# Fitting a nanobody to a YabP/YqfC family sporulation protein

A tyrosine sits between two acidic residues on a strand of the target, a YabP/YqfC family sporulation protein from Bacillota. Nearby are hydrophobic strand residues and an acidic loop, and the starting nanobody reaches this site with all three of its binding loops, CDR1, CDR2 and CDR3.

Target sequence: MPRDVALGESIITLTGKREMMVENYKGIVEYDENKLKIKTKHGFVELEGNKFLITYLTDDEIKVTGHIQHIKLENLI

Starting nanobody: QVQLVESGGGLVQAGGSLKVSCAASGRPLRFYDVAWFRQAPGKEREFVSGIDVIGSTEYADSVKGRFTISRDNTKNTVSLQMDSLKPEDTAVYYCAARRPSYLTQARPEDYDYWGQGTQVTVSS

Predicted starting complex, target first:
């Protein structure tokens, strides 16, 4: 088990500007063609752009494709 | 907001088939988990079938093997094909939508948007 997953961290993998995979996510907060907001243990990951489509979804993994313009990482302080 | 309208209900004899459809306006259904619920007189609204944003489906035990849920994002609809109908399937069928969630079974209170319902009556 990777160390960061064992400590409860999410792994965010970006493939160019067209794909994001999140491992160890906690929930989906918003989803439409221009926005995806995902809850993690310590905060949120938010994508802004267009043509977003969730292509893979399990209880701890999510993959989205589309045209990513902005990525925002938000913490709960 | 998404607005939902059911259609395709009617009267059918036991053993027959019927297809109900849920059409959406306002927003594309591809961004929502969609489910069918049903309510018979004097009973609570119960889950029938659901389809999530990636196409995974769920069915209540009472309808498995007889009902098939499908999504058509081009027509912005979700449909429920009901085969081998029984009198106990008689109910008002409701289409409901929610933002995506990884839940294996859902309750009516988990859904934010509802249609008006369509009556399905199965005669013996």
């Amino acid at each position: 088990m990777p160390r960061d997953v064992a400590l409860g961290e999410s792994i965010i993998t970006l493939t160019g500007k067209r794909e994001m995979m999140v491992e160890n996510y906690k929930g989906i907060v918003e989803y439409d063609e221009n926005k995806l907001k995902i809850k993690t243990k310590h905060g949120f990951v938010e994508l802004e752009g267009n043509k977003f489509l969730i292509t893979y979804l399990t209880d701890d993994e999510i993959k989205v494709t589309g045209h990513i313009q902005h990525i925002k990482l938000e913490n709960l302080i | 907001q998404v607005q939902l309208v059911e259609s395709g209900g009617g009267l059918v004899q036991a053993g027959g088939s019927l297809k109900v459809s849920c059409a959406a306006s306002g927003r594309p259904l591809r961004f929502y988990d969609v489910a069918w619920f049903r309510q018979a007189p004097g009973k609570e609204r119960e889950f029938v079938s659901g389809i999530d944003v990636i196409g995974s489906t769920e069915y209540a035990d009472s309808v498995k093997g007889r009902f098939t849920i499908s999504r058509d994002n081009t027509k912005n609809t979700v449909s429920l094909q009901m085969d081998s109908l029984k009198p106990e399937d008689t109910a008002v069928y409701y289409c409901a939508a929610r933002r995506p969630s990884y839940l294996t079974q859902a309750r009516p209170e988990d859904y934010d948007y509802w249609g008006q319902g369509t009556q399905v009556t199965v005669s013996s």

Nothing here is measured in a laboratory: every structure and outcome is a computed prediction. Numbering runs sequentially along each chain and follows no antibody scheme.

In CDR1, binder R27 forms a salt bridge with target D32, while binder F31 lies against that tyrosine, target Y31. CDR2 contributes V53 and I54, and CDR3 contributes P100 and Y102. In each round, a script makes swaps in the working design, the best nanobody so far.

## Round 1: Y102->H

Binder Y102 in CDR3 rests on target loop residues T58 and D59. What happens with histidine's smaller ring?

Prediction: The swap is tolerated, scoring about level, and the working design keeps tyrosine. Histidine touches only D59, suggesting that the T58 contact is dispensable.

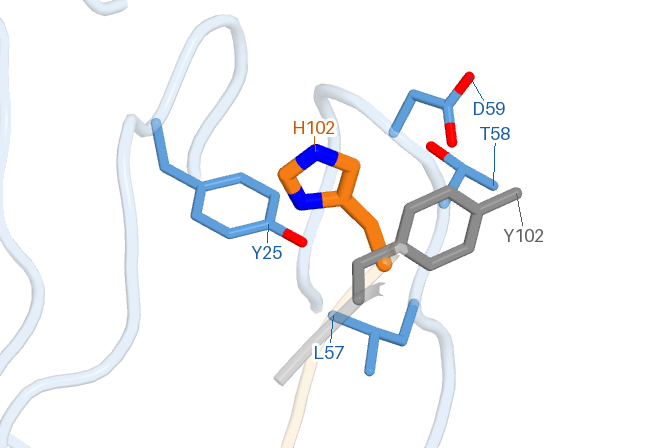
Y102->H, with the old side chain in gray, the new one in orange, and target Y25, L57, T58 and D59 in blue. Here and below, any dashes link polar atoms that lie close in one sampled model; the description keeps to bonds found in a majority of the models.

## Round 2: F31->M + P100->M

Binder F31 covers target Y31, D32 and E33, while binder P100 meets target I28 and Y31. How do two methionines compare?

Prediction: The pair scores below the working design. The variant cannot be placed reliably on the target, perhaps because flexible chains replace two rigid rings.

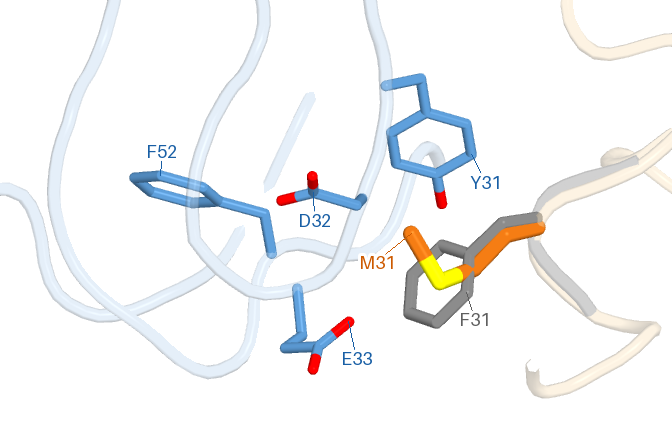
F31->M, with the variant overlaid on the earlier pose beside target Y31, D32, E33 and F52.

## Round 3: F31->V + V53->L

Binder F31 and V53 both touch target Y31, and V53 also reaches target I54. What if the first shrinks and the second grows?

Prediction: This is a predicted loss. No dependable binding pose emerges, so contacts cannot show which swap is responsible.

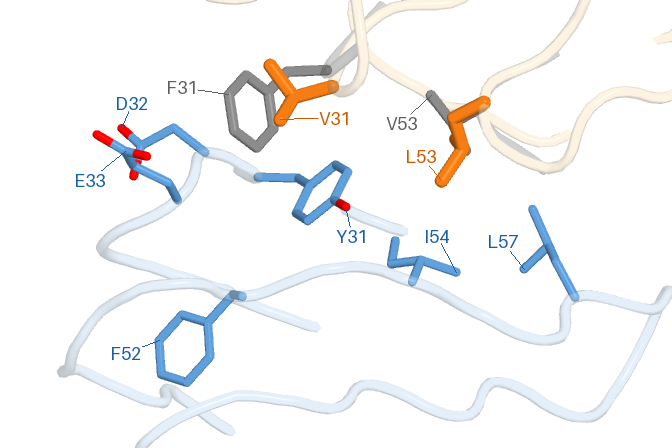
F31->V + V53->L near target Y31, D32, E33, I54 and L57.

## Round 4: P28->N

Binder P28 in CDR1 has no lasting contact with the target. Does asparagine there make a difference?

Prediction: The swap is predicted to be advantageous, and N28 enters the working design. It makes no stable contact either. Removing proline's backbone constraint may help the loop carrying R27 and F31 to settle.

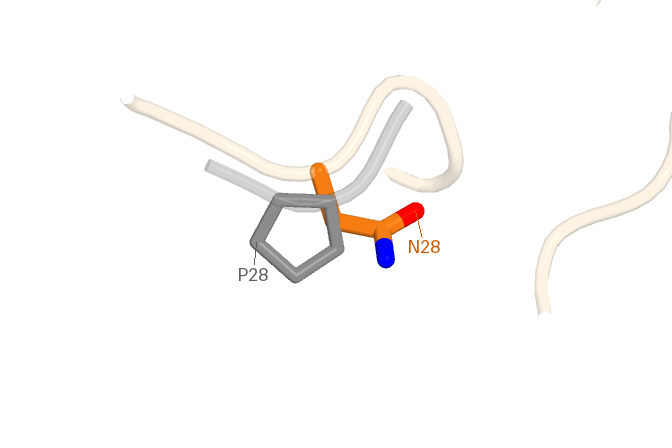
P28->N, with no target residue near enough to draw.

## Round 5: F31->V

The ring of binder F31 spans target Y31, D32 and E33. How does valine fare as the only swap?

Prediction: It scores below the working design. Valine reaches Y31 and D32 but misses E33, and binder P100 loses target I28. A short, branched side chain probably cannot replace the ring's broad face.

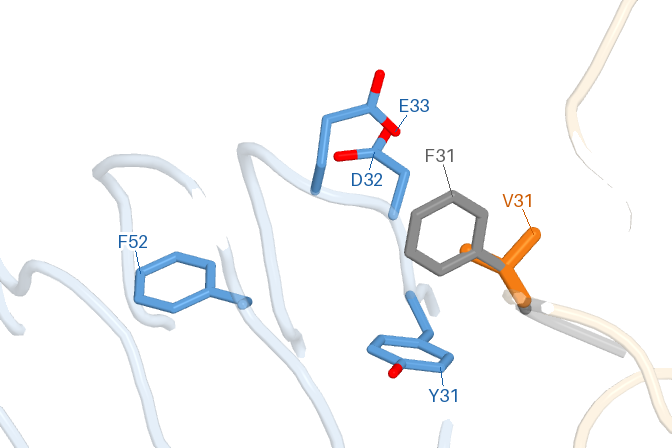
F31->V beside target Y31, D32, E33 and F52.

## Round 6: I54->L

Binder I54 in CDR2 lies along the target strand of I54, T55, Y56 and L57. What does leucine, equal in size but differently branched, do here?

Prediction: It brings a predicted gain, and L54 is carried forward. Leucine touches only target I54 and T55, but binder R27 and R99 both gain salt bridges to target E30, with R99 also resting against it. The altered branching may let the nanobody seat more comfortably.

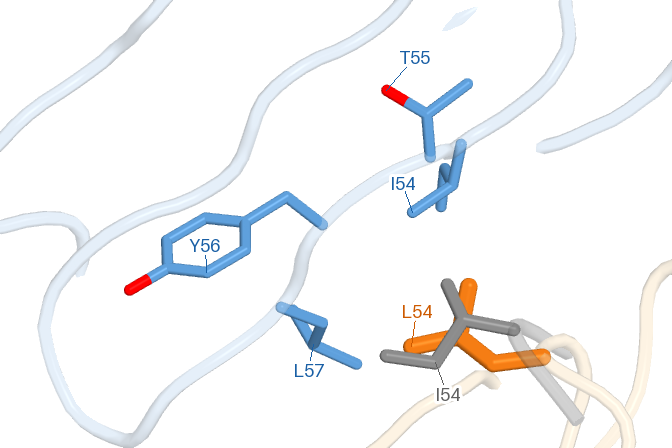
I54->L against target I54, T55, Y56 and L57.

## Round 7: L54->I + T104->D

Binder L54 touches target I54 and T55, whereas binder T104 in CDR3 has no regular partner. What follows from restoring isoleucine and adding an aspartate?

Prediction: The combination is predicted to be damaging. Isoleucine meets the same residues as leucine, and D104 finds no steady partner. The result fits the earlier preference for leucine, though a negative charge brought to an acidic site could also contribute.

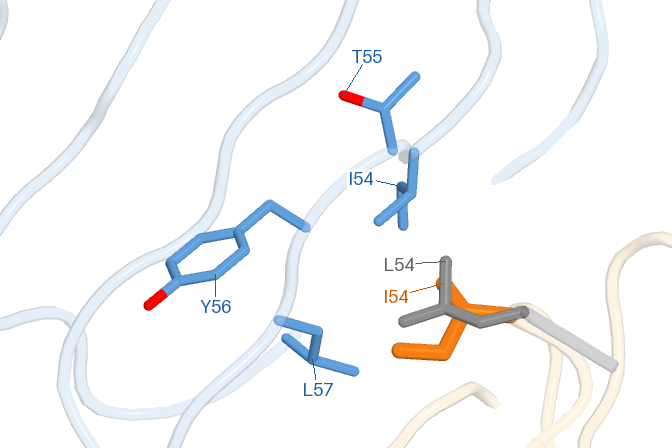
L54->I beside target I54, T55, Y56 and L57.

## Round 8: F31->W + Y102->F

Binder F31 sits on target Y31, D32 and E33, and binder Y102 on target T58 and D59. How do different aromatic rings compare?

Prediction: Together they score below the working design. Both new rings keep the old partners, so contacts do not explain the loss. Tryptophan's bulk or the missing tyrosine hydroxyl could be responsible.

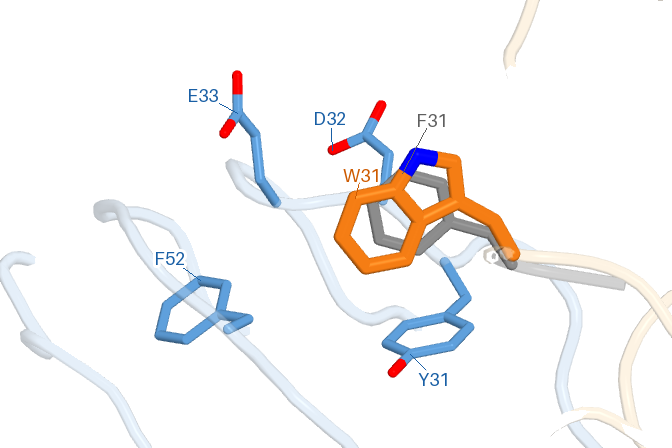
F31->W near target Y31, D32, E33 and F52.

## Round 9: F31->V

With L54 in the nanobody, its F31 still covers target Y31, D32 and E33. What does valine do in this setting?

Prediction: The predicted loss is large. Valine misses E33, and binder R27 and R99 lose their hold on target E30. Binder R30 gains a hydrogen bond to the backbone of target F52, apparently too little to offset the missing ring.

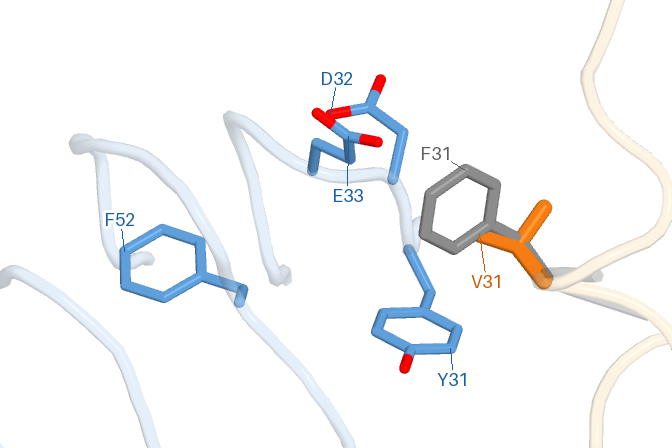
F31->V with target Y31, D32, E33 and F52.

## Round 10: F31->I + Y102->E

Binder F31 contacts target Y31 through E33, and binder Y102 contacts target T58 and D59. What if isoleucine and glutamate replace these rings?

Prediction: The variant scores far below the working design. Its placement on the target is uncertain. Glutamate might be repelled by target D59, D60 and E61, but its effect cannot be separated from that of losing F31.

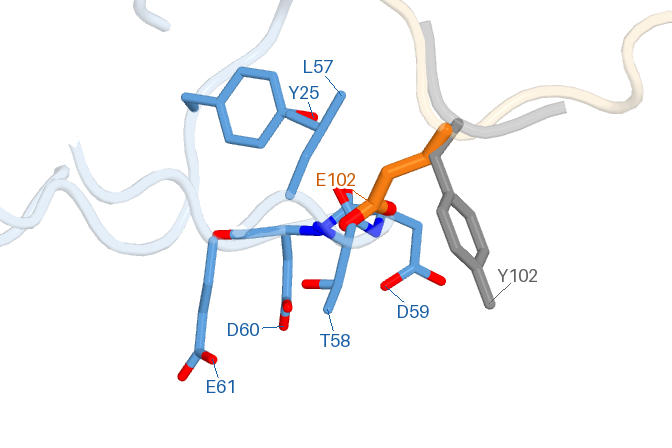
Y102->E, with the variant overlaid on the earlier pose near target T58, D59, D60 and E61.

## Round 11: S101->F

Binder S101 in CDR3 only grazes target L57. What comes of a large hydrophobic ring here?

Prediction: It is predicted to be severely damaging. Phenylalanine still just brushes L57, and binder R99 loses a hydrogen bond to the backbone of target Y31. The ring may disturb CDR3 without adding useful packing.

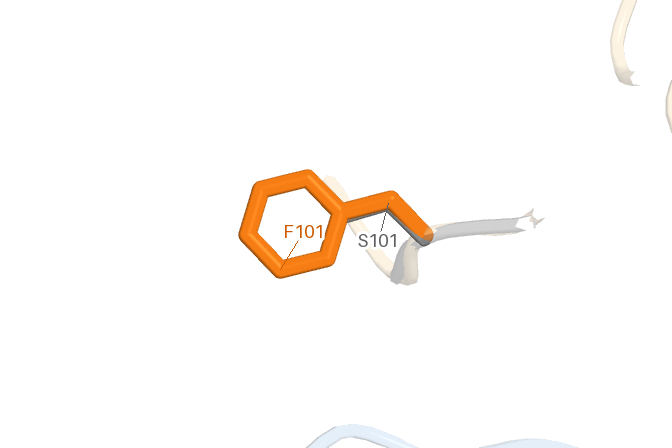
S101->F, with no target residue within drawing distance.

## Round 12: P100->V

Binder P100 nestles against target I28 and Y31. How does valine, similar in size, compare?

Prediction: Valine scores far below proline. It keeps both partners, but binder R27 and R99 lose their contacts with target E30. Proline's value may lie in shaping the CDR3 backbone.

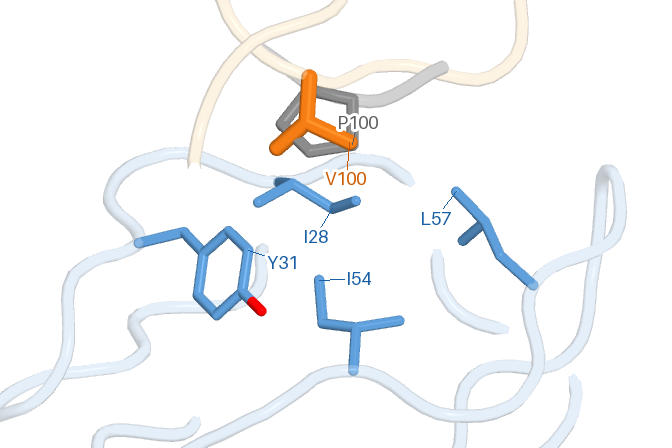
P100->V among target I28, Y31, I54 and L57.

## Round 13: S56->N + R99->T

Binder S56 in CDR2 has no consistent target contact. Binder R99 in CDR3 lies against target E30, forms a salt bridge with it and hydrogen-bonds to the backbone of target Y31. What happens when both are swapped?

Prediction: The pair is a predicted gain, and both swaps join the working design. T99 rests on target I28, while N56 has no steady partner. The arginine's contacts disappear, as do those of binder R27 with target E30 and binder P100 with target I28.

Exposed salt bridges often contribute little because water competes for the charges, so compact packing may serve better here. Neither swap can be credited alone.

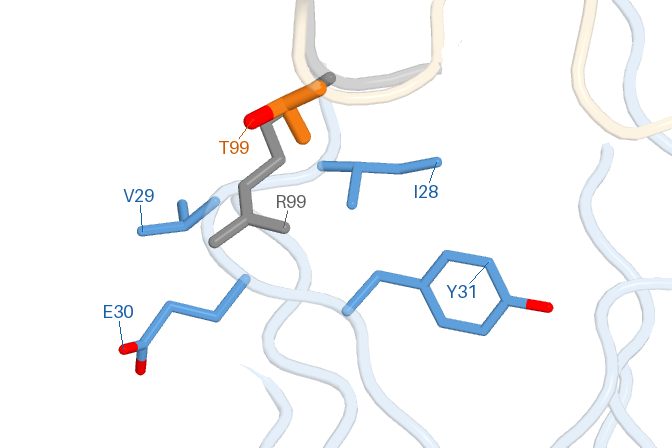
R99->T beside target I28, V29, E30 and Y31.

## Round 14: F31->V + T99->V

Binder F31 lies across target Y31, D32 and E33, and binder T99 touches target I28. How does valine at both positions fare?

Prediction: The result is a predicted loss. V99 keeps I28, but V31 misses E33 and binder L54 parts from target I54. Earlier rounds make F31->V the likelier cause.

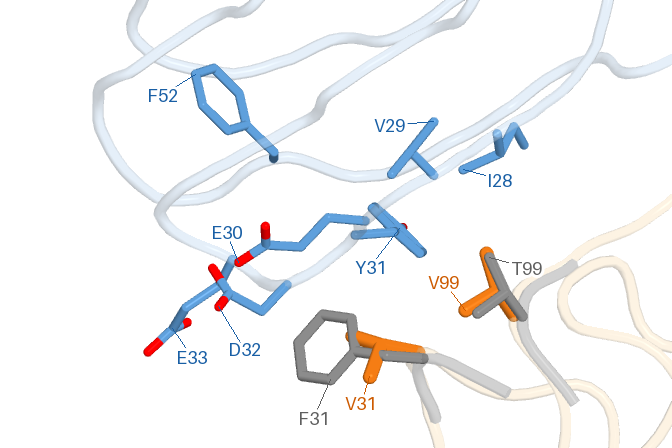
F31->V + T99->V near target I28, E30, Y31, D32 and E33.

## Round 15: S101->G

Binder S101 makes only glancing contact with target L57. What if its side chain is removed?

Prediction: Glycine scores below serine. The L57 contact stays marginal and binder P100 regains target I28, so contacts offer no clear explanation. Since phenylalanine also loses, serine may support a loop shape that both bulk and extra flexibility upset.

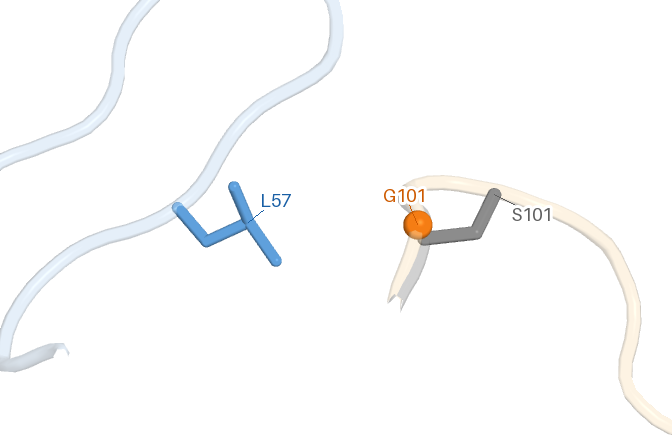
S101->G next to target L57.

## Round 16: F31->V

In the nanobody carrying N56 and T99, F31 retains target Y31, D32 and E33 as partners. How does valine alone compare now?

Prediction: It is predicted to be damaging here too. Valine again falls short of E33, suggesting that the preference for the ring survives changes in the other loops.

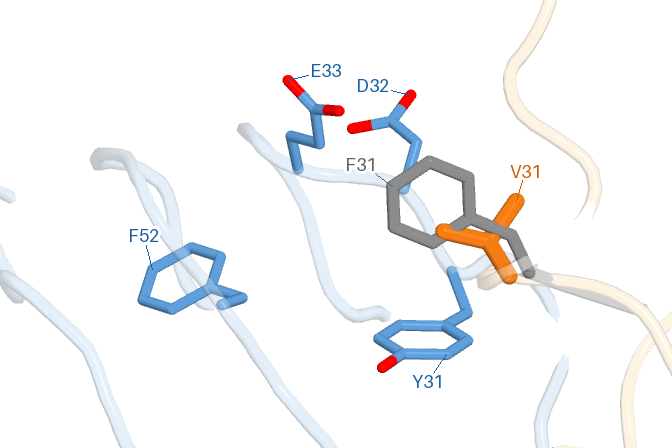
F31->V alongside target Y31, D32, E33 and F52.

## Round 17: F31->I

Isoleucine is a carbon longer than valine. What happens when it alone replaces binder F31 over target Y31, D32 and E33?

Prediction: A large predicted loss follows. Yet isoleucine keeps those partners, adds target L53 and makes a backbone hydrogen bond to target Y31. Binder N28 gains a hydrogen bond to target E33 and binder T99 reaches target Y31, while binder L54 loses target I54. The fit of a flat aromatic ring probably matters more than how many neighbors a residue touches.

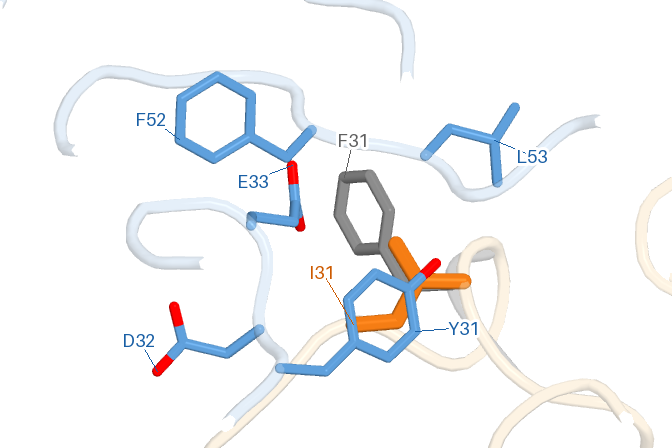
F31->I, with the old binder overlaid on the new pose near target Y31, D32, E33, F52 and L53.

## Round 18: F31->V + D52->N

Binder F31 leans on target Y31, D32 and E33, while binder D52 in CDR2 makes no sustained target contact. What if valine arrives together with the removal of that negative charge?

Prediction: The pair scores below the working design. Valine touches only Y31 and D32, and N52 gains no stable partner. The outcome resembles that of F31->V alone, leaving asparagine's own effect unclear.

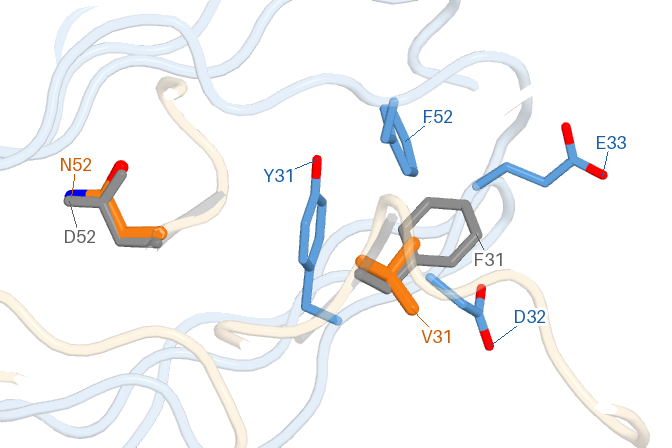
F31->V + D52->N beside target Y31, D32, E33 and F52.

## The design with P28->N + I54->L + S56->N + R99->T

The best design overall carries these four swaps and scores far above the starting nanobody. Its interface is predicted with moderate confidence.

Final nanobody: QVQLVESGGGLVQAGGSLKVSCAASGRNLRFYDVAWFRQAPGKEREFVSGIDVLGNTEYADSVKGRFTISRDNTKNTVSLQMDSLKPEDTAVYYCAARTPSYLTQARPEDYDYWGQGTQVTVSS

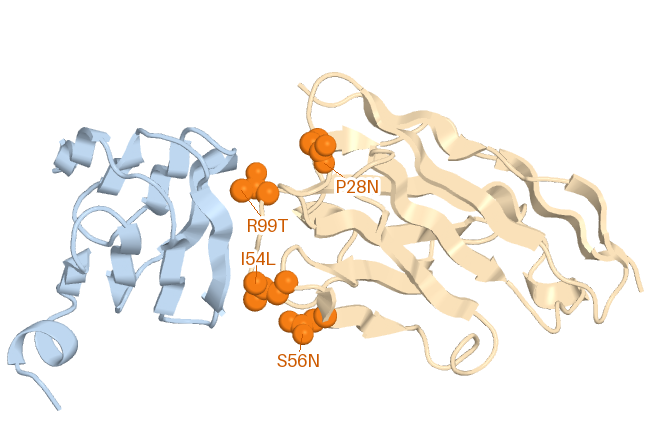
The whole final complex, with the target in pale blue, the binder in pale orange and the side chains that differ from the start as orange spheres.

## What this target wants from a binder

The predictions most consistently favor phenylalanine at binder position 31, lying across target Y31, D32 and E33. Beside it, binder R27 forms a salt bridge with target D32 and a hydrogen bond to the backbone of target Y31, although no swap tests that arginine.

In CDR2, leucine is favored over isoleucine at position 54, against target I54, T55 and Y56. In CDR3, the favored arrangement puts a compact T99 on target I28, a rigid P100 on target Y31 and a small serine at position 101. Binder Y102 covers target T58 and D59, and histidine is tolerated in its place. Away from direct contact, asparagine is favored over proline at binder position 28, while N56 and T99 are supported only as a pair.

The predictions argue against valine or isoleucine at binder position 31, valine at 100, and phenylalanine or glycine at 101. Added acidic residues in CDR3 look doubtful, though they appear only in paired swaps. Extra contacts and salt bridges to target E30 are no guarantee of stronger predicted binding, which seems to depend more on side-chain fit and loop shape.